# A nanobody against ribosomal RNA large subunit methyltransferase E

A protein surface that mixes oily side chains, charges and exposed backbone sets a binder a chemical problem: it must cover the nonpolar parts while replacing the hydrogen bonds that polar groups lose when water leaves. Here that surface spans helix, strand and loop on bacterial ribosomal RNA large subunit methyltransferase E, and the binder is a nanobody (VHH). All structures and binding outcomes below are computed predictions, not assay measurements.

Target sequence: MSRFVLKDTYFKKAKQDGYRARSAYKLKEIQTRFRLIKKGDRVLDLGCAPGSFLQVLSGIVGPGGYVVGIDVLPTQPLPFRNVVALTCNILDPGLGELLASHAPHGFDAVTCDISPNLSGIKEVDDKNIRDVYDAVRQVVAANLKKEGGFAMKSFFSENLKGIQDDLKGMFKAVSIFKPVASRSVSSEIYLVCTGKK

Starting nanobody: QWQLVESGGGLVQAGGSLRLSCTASGFTFSIATMGWYRQTAGNEREWVAAIAYNGFANYADSVKGRFTISRDNAKNTVYLQMNSLKPEDTAVYYCAAYVIRGGGIIVVKKYWGQGTPVTVSS

In silico complex, binder last:
């Protein structure tokens, strides 16, 4: 395949399909493989801007479901009545009460597409990866219902085994998944967890 | 200076209806999550309903199907329509606003009104 065609394949497809970013297809692959989210679910999307996961999740949960997106960056409004995007830091001490007002019994699933800033300096990057994981873990522990599902962007790194082991303490099953839509040179993977304990 | 002013409380017989209003000033109402809480003597405030900026509403199980939250962004006002009222709904009702600021340091601040008492007689 030509380099130009590979570079544009998912970008072009996202534009044709009306998705805000190619990451939409990563979530579609996760959903096909794991069936993480059901019609009628309440779903929390962490790191939601520019909104591509929100677009996919809105369709999966349907009009009887509800999707709440959180990002420090504003998300351009979406035309879906079952989606809200909130500009908020996940470390904000008011987050728990805000999320409870949107999902008083907690969420059925959590998705997280937050990327740490990777400097290329191992010690800095390892700390940033751990800090993002620690923040996300606290939100998941507090807001994901028993038996709920969780998918998180992660990376092949020294942190991965420790993160997997910690998640195995919280979930009945933890899988590593590399989407076809991910760039092949990327160390990006997803941790897909089911059966919150 | 942020203000929330509730009105519409009162005495009503069981099975009756009331409509509460809350007018907001001093913050960008159109992007805030608005809510209603209630408090009985000696208890913590209990969440009742919330409404997102786009009109999506959530309700406590005890009021779902009987209460309707709505908002009018042009009037900076949130409403709680309370139908099929029960004695258990007797409380002081408080309007709440979750104010989220974008950019730099993002802070969620919860703002309360003074409350409006509702009494439902059997």
């Amino acid at each position: 395949m030509s380099r130009f065609v590979l570079k544009d394949t998912y970008f072009k497809k996202a534009k044709q399909d009306g998705y805000r970013a190619r990451s939409a297809y990563k979530l579609k692959e996760i959903q096909t493989r794991f069936r993480l989210i059901k019609k009628g679910d309440r779903v929390l999307d962490l790191g939601c801007a520019p909104g591509s996961f929100l677009q996919v999740l809105s369709g999966i949960v349907g009009p009887g479901g509800y999707v709440v997106g959180i990002d420090v960056l504003p998300t351009q409004p979406l035309p879906f009545r079952n989606v809200v995007a909130l500009t908020c830091n996940i470390l904000d001490p008011g987050l728990g009460e805000l999320l409870a007002s949107h999902a008083p019994h907690g969420f059925d699933a959590v998705t997280c597409d937050i990327s740490p800033n990777l400097s290329g300096i191992k010690e800095v990057d390892d700390k940033n990866i751990r800090d993002v994981y620690d923040a996300v873990r606290q939100v998941v522990a507090a807001n994901l219902k028993k038996e709920g599902g969780f998918a998180m962007k992660s990376f092949f790194s020294e942190n991965l085994k420790g993160i997997q082991d910690d998640l195995k303490g919280m979930f009945k099953a933890v899988s590593i998944f590399k989407p076809v839509a991910s760039r092949s040179v990327s160390s990006e993977i997803y941790l897909v967890c089911t059966g919150k304990k | 200076q942020w203000q929330l002013v509730e009105s519409g409380g009162g005495l009503v017989q069981a099975g009756g209806s009331l409509r509460l209003s809350c007018t907001a000033s001093g913050f960008t109402f159109s992007i805030a999550t608005m809510g209603w809480y209630r408090q009985t003597a000696g208890n913590e405030r209990e969440w009742v309903a919330a409404i997102a900026y786009n009109g999506f509403a959530n309700y406590a199980d005890s009021v779902k199907g009987r209460f309707t939250i709505s908002r009018d962004n042009a009037k900076n006002t949130v409403y709680l329509q309370m139908n099929s009222l029960k004695p258990e709904d007797t409380a002081v009702y408080y309007c709440a606003a979750y104010v989220i600021r974008g950019g730099g340091i993002i802070v969620v601040k919860k703002y309360w009104g003074q409350g409006t008492p509702v009494t439902v007689s059997s």

Numbering runs sequentially along each chain rather than by an antibody scheme. Each variant is made from, and compared with, the best design so far, called the incumbent.

## Variant 1: A50L

Q: Binder Ala50 lies in CDR2, the second binding loop. Its contacts are unknown because the starting design cannot be placed reliably on the target. What does A50L do?

A: The variant is predicted to bind more weakly, so the start remains the incumbent. It too lacks a reliable placement, leaving no contacts to explain the result.

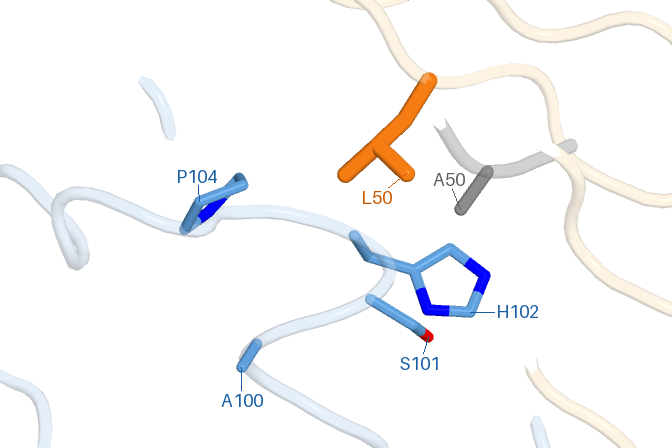
A50L near target Ala100, Ser101, His102 and Pro104, with the old side chain gray, the new one orange and target residues blue. Here and below, any dashes link polar atoms that lie close in one sampled model; the text goes by what most predictions agree on, which may be fewer bonds.

## Variant 2: I106T and V108I

Q: Binder Ile106 and Val108 sit in CDR3, also without known contacts. What happens when I106T and V108I are made together?

A: The modelled interaction gets much stronger, and both changes are carried forward. Ile108 rests against target Cys88, Asp92, Gly94, Leu95 and Leu98, and its backbone hydrogen bonds to Asp92. Thr106 only grazes target Thr87, Cys88, Asn89 and Asp92. Added nonpolar packing may help, but this variant cannot separate the two changes.

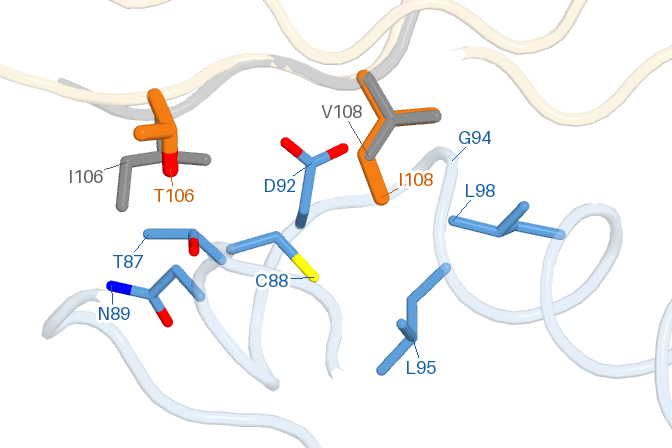
I106T and V108I with target Thr87, Cys88, Asn89, Asp92, Gly94, Leu95 and Leu98.

## Variant 3: N54I

Q: In CDR2, Asn54 hydrogen bonds to the backbone of target Arg81 and Val83. How does N54I fare?

A: It is predicted to weaken binding greatly, and Asn54 stays. The nanobody no longer has a dependable pose, probably because isoleucine's hydrocarbon side chain cannot replace the amide's hydrogen bonds.

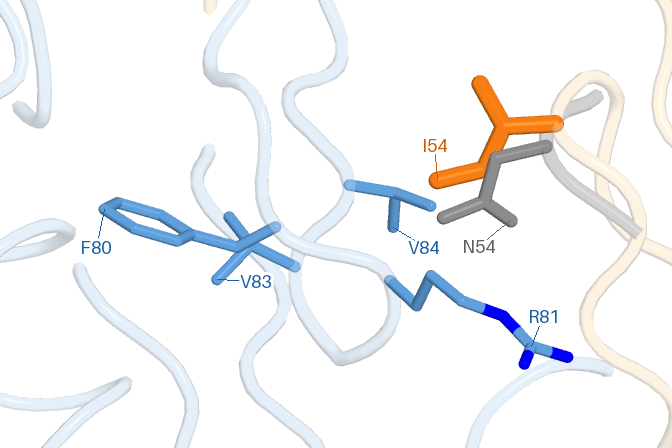
N54I overlaid on the earlier design's pose, beside target Phe80, Arg81, Val83 and Val84.

## Variant 4: Y98F

Q: Tyr98 of CDR3 lies against target Glu97 and Leu98. What follows when Y98F removes its hydroxyl?

A: This variant is predicted to bind more tightly and becomes the incumbent. Phe98 keeps the same partners, while binder Tyr37 gains a hydrogen bond to target Glu97 and binder Asn58 meets target His102. The ring seems sufficient for packing, and dropping the hydroxyl may let neighbouring groups settle closer.

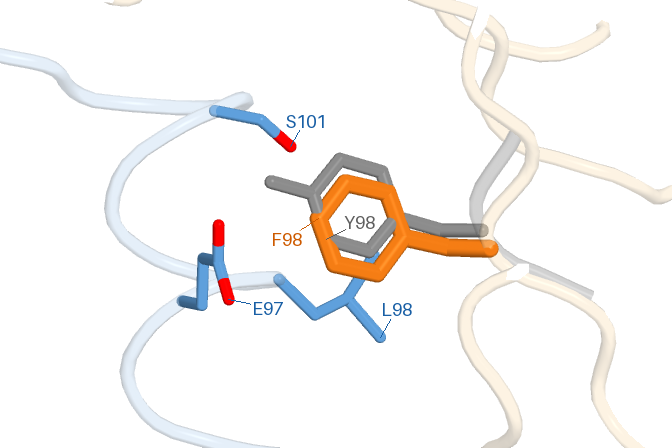
Y98F beside target Glu97, Leu98 and Ser101.

## Variant 5: I108V

Q: Ile108 of CDR3 touches target Cys88, Asp92, Gly94, Leu95 and Leu98. What does I108V do, with binder Thr106 still in place?

A: The modelled interaction gets much weaker, so Ile108 is retained. Valine keeps the backbone hydrogen bond but no longer reaches target Cys88 or Leu95. Binder Thr33, Tyr37 and Asn58 lose contacts, although binder Phe98 and Ile100 gain some. This change isolates position 108 and suggests that isoleucine's extra carbon helps seat the wider interface.

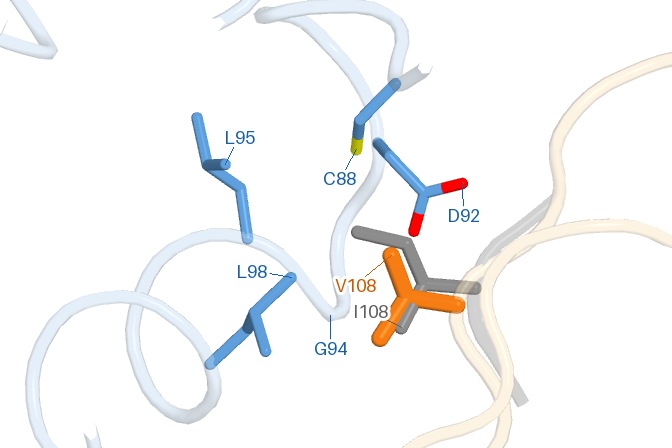
I108V among target Cys88, Asp92, Gly94, Leu95 and Leu98.

## Variant 6: Y53W

Q: Tyr53 in CDR2 leans on target Val84 and hydrogen bonds to the backbone of target Ala85. What is the effect of Y53W?

A: The nanobody is predicted to bind far more weakly, and the incumbent stands. No trustworthy pose emerges. Tryptophan is bulkier and lacks the hydroxyl, so it may be unable to match tyrosine's fit along this strand.

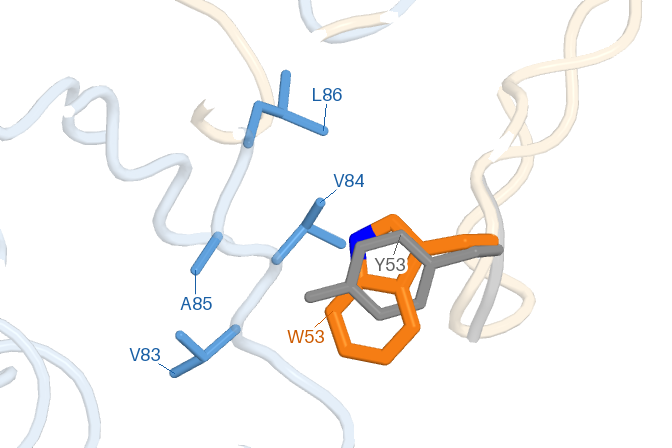
Y53W placed on the earlier design's pose, with target Val83, Val84, Ala85 and Leu86.

## Variant 7: I108Y

Q: Binder Ile108 covers the patch between target Cys88 and the helix bearing Leu95 and Leu98. How does an aromatic ring, through I108Y, compare?

A: The change is predicted to weaken binding sharply and is set aside. The model cannot settle on a placement, perhaps because the long, rigid ring does not fit where isoleucine does.

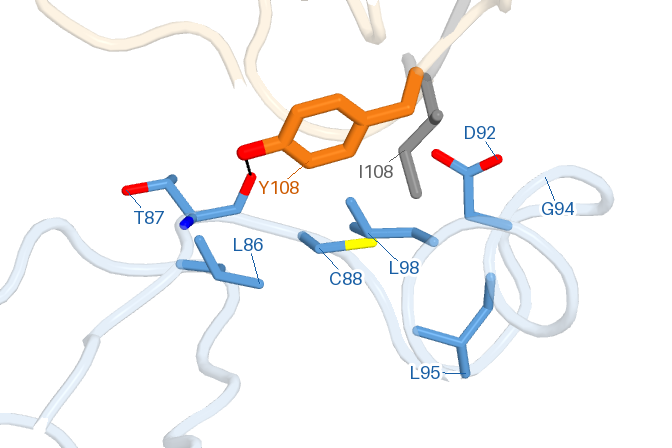
I108Y with target residues including Cys88, Asp92, Gly94, Leu95 and Leu98.

## Variant 8: I108N

Q: The same binder isoleucine touches the nonpolar target residues Leu95 and Leu98. What happens with I108N, which is similar in size but polar?

A: A much weaker modelled interaction leaves the incumbent in place. Asn108 makes no consistent contact, and binder Lys110 loses its salt bridge to target Glu97. Instead, binder Ile105 touches target Cys88 and binder Lys109 touches that glutamate. Moving an amide out of water onto this largely nonpolar patch is probably too costly.

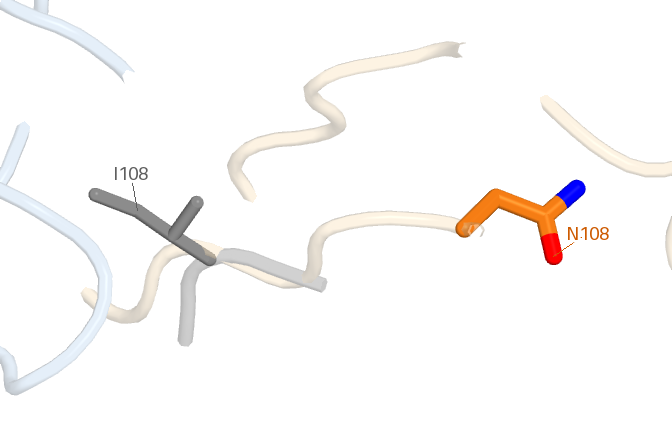
I108N with the old binder overlaid on the new pose and no target residue close enough to draw.

## Variant 9: V107S

Q: Val107 in CDR3 only brushes target Asp92. What does V107S do?

A: It is predicted to strengthen binding and joins the incumbent. Ser107 hydrogen bonds to target Asp92 through both its backbone and its side chain. A small hydroxyl donor plausibly suits a carboxylate better than valine's methyl groups do.

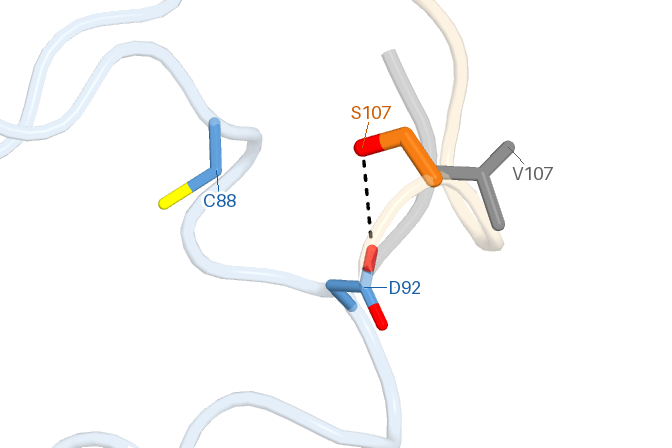
V107S beside target Cys88 and Asp92.

## Variant 10: I108R

Q: Binder Ile108 contacts acidic Asp92 on the target, as well as Cys88 and the adjoining helix. How does the positive charge of I108R fare?

A: The variant is predicted to bind much more weakly, so isoleucine stays. No reliable pose is found. Arginine's length and charge probably suit the nonpolar patch poorly, despite the nearby acid.

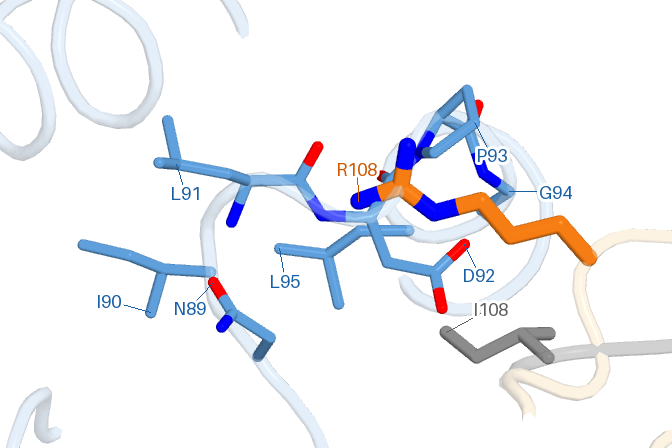
I108R overlaid on the earlier design's pose, along target Asn89 through Leu95.

## Variant 11: S107F

Q: Binder Ser107 hydrogen bonds to target Asp92. What follows from S107F?

A: The modelled interaction gets far weaker, and Ser107 is kept. Phenylalanine merely skims the aspartate, with the hydrogen bonds gone. Like valine it has no side-chain donor, and its bulk may also disturb the loop.

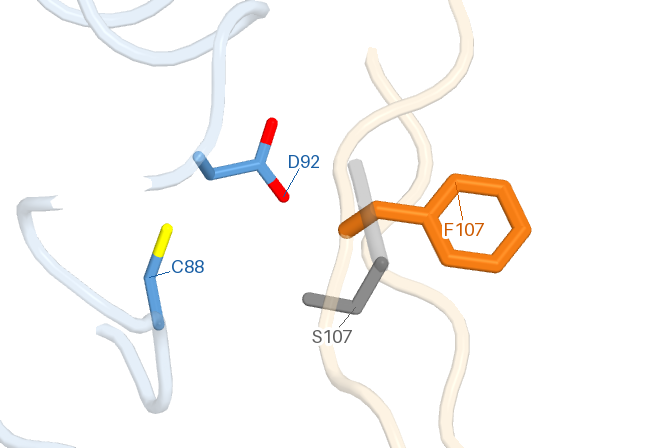
S107F next to target Cys88 and Asp92.

## Variant 12: G104L

Q: Gly104 in CDR3 has no consistent contact with the target. What does G104L do?

A: The nanobody is predicted to bind more tightly, making this the incumbent. Leu104 has no lasting contact either, although binder Phe98 now reaches target Ser101. The contacts do not clearly explain the gain; replacing flexible glycine might favor a useful loop shape.

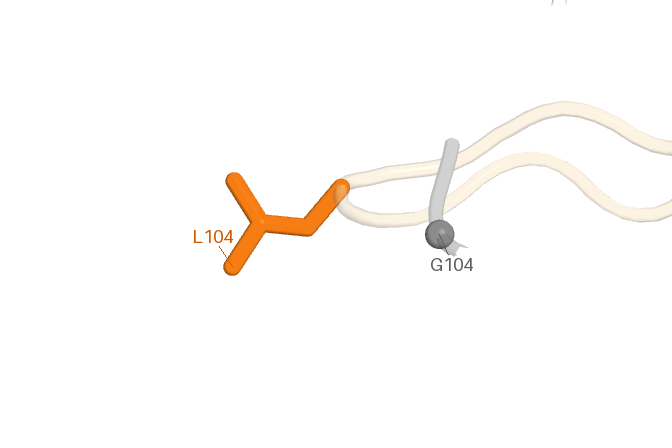
G104L with the old binder laid over the new pose and no target residue near enough to show.

## Variant 13: N58T

Q: Asn58 in CDR2 hydrogen bonds to target Arg42 and the backbone of target Ser101 and His102, and rests on target Pro104. How does N58T compare?

A: It is predicted to weaken binding and is not kept. Thr58 retains only the bond to the Ser101 backbone. Its shorter side chain apparently cannot span the partners of an amide, which has separate donor and acceptor groups.

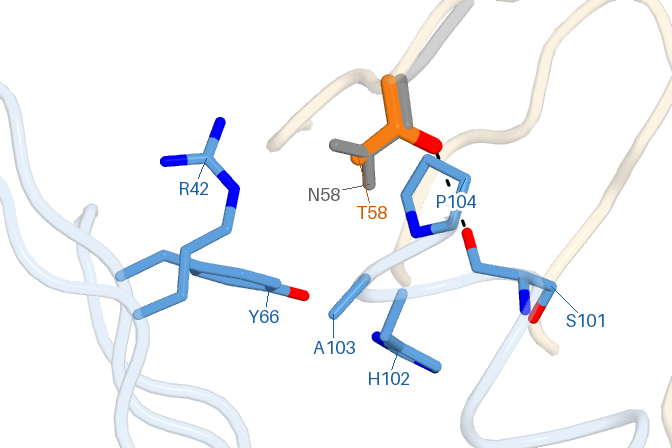
N58T with target residues including Arg42, Ser101, His102 and Pro104.

## Variant 14: I100T

Q: Ile100 of CDR3 sits against target Thr87 and Cys88. What happens with I100T?

A: Predicted binding is essentially unchanged, and the incumbent keeps Ile100. Thr100 still touches Cys88 and hydrogen bonds to the Thr87 backbone. Binder Tyr37 and Ser107 gain contacts, while binder Phe98 loses target Ser101. New polar interactions may roughly offset the lost packing.

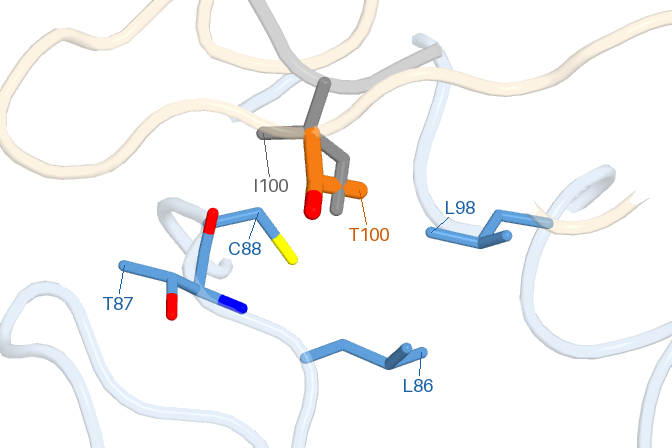
I100T near target Leu86, Thr87, Cys88 and Leu98.

## Variant 15: F98V and I108A

Q: Binder Phe98 covers target Glu97, Leu98 and Ser101, while binder Ile108 covers the neighbouring patch around target Leu95. What do F98V and I108A do together?

A: The pair is predicted to weaken binding greatly, and neither change is adopted. The nanobody has no dependable placement. Shrinking both side chains probably removes too much nonpolar contact, though their shares cannot be separated.

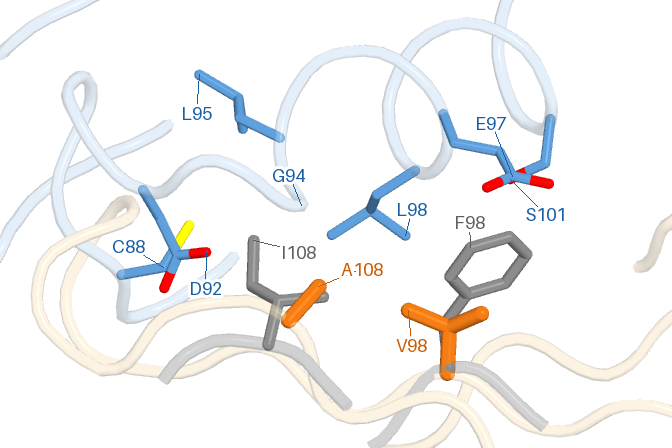
F98V and I108A on the earlier design's pose, with target residues including Cys88, Leu95, Glu97, Leu98 and Ser101.

## Variant 16: N54W

Q: Binder Asn54 hydrogen bonds to the backbone of target Arg81 and Val83 and now also touches target Val84. What is the effect of N54W?

A: The modelled interaction becomes much weaker, so Asn54 remains. As with isoleucine, no credible pose results. Both outcomes suggest that this spot needs a compact polar group able to pair with backbone.

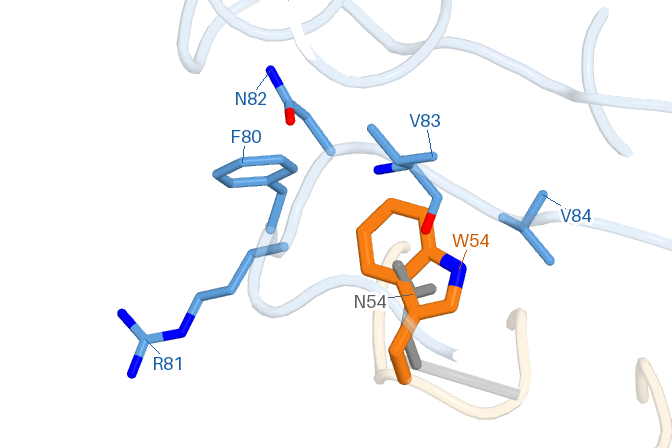
N54W alongside target Phe80 through Val84.

## Variant 17: F98R

Q: Binder Phe98 lies on target Glu97, Leu98 and Ser101. What happens when F98R puts a positive charge there?

A: The variant is predicted to bind far more weakly, and the incumbent holds. Arg98 forms a salt bridge with target Glu97 and still touches Leu98, but not Ser101; binder Ile100 gains contact with target Leu86. The ion pair may not repay the loss of the ring and the cost of stripping water from the charges.

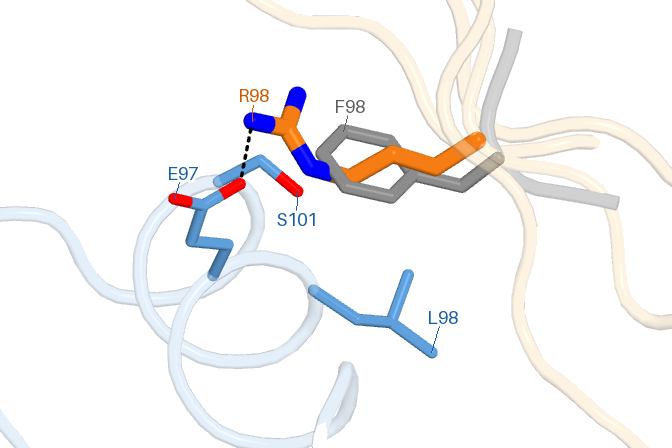
F98R with target Glu97, Leu98 and Ser101.

## The resulting design and what the target wants

Variant 12 is the best design overall. It carries Y98F, G104L, I106T, V107S and V108I, has a confidently modelled interface, and is predicted to bind much more tightly than the start.

Final nanobody: QWQLVESGGGLVQAGGSLRLSCTASGFTFSIATMGWYRQTAGNEREWVAAIAYNGFANYADSVKGRFTISRDNAKNTVYLQMNSLKPEDTAVYYCAAFVIRGGLITSIKKYWGQGTPVTVSS

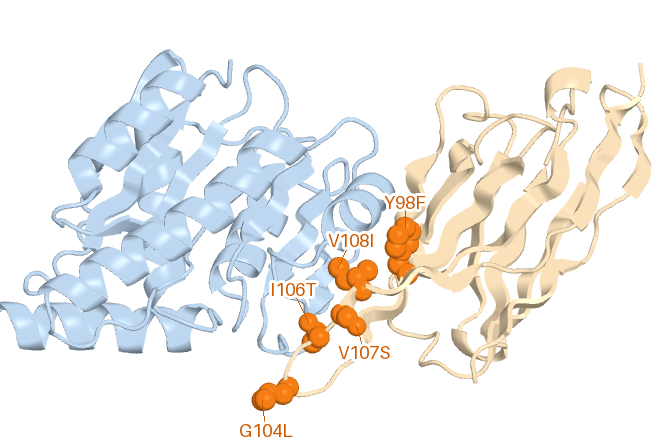
The whole final complex, with the target pale blue, the binder pale orange and side chains that differ from the start as orange spheres.

In CDR3, the predictions favor closely fitted nonpolar side chains against the target's helix and adjoining loop: isoleucine at binder position 108 and phenylalanine at 98. Beside them, binder Lys110 pairs with target Glu97. Serine is favored at binder position 107, although its bonds to target Asp92 are not among the final model's main contacts. Leucine is preferred to glycine at 104 for unclear reasons, while 100 accepts isoleucine or threonine.

In CDR2, the predictions favor side chains that hydrogen bond to target backbone: Tyr53, Asn54 and Asn58. Binder Thr33, Trp47, Ala50, Phe56 and Asp61 complete the interface, but only Ala50 is varied here, with alanine preferred to leucine in the starting design.

The predictions argue against smaller, aromatic, polar or charged replacements for binder Ile108, hydrophobic groups at 54 or 107, tryptophan at 53 and a shorter side chain at 58. They also disfavor trading the ring at binder position 98 for arginine, even though a salt bridge forms.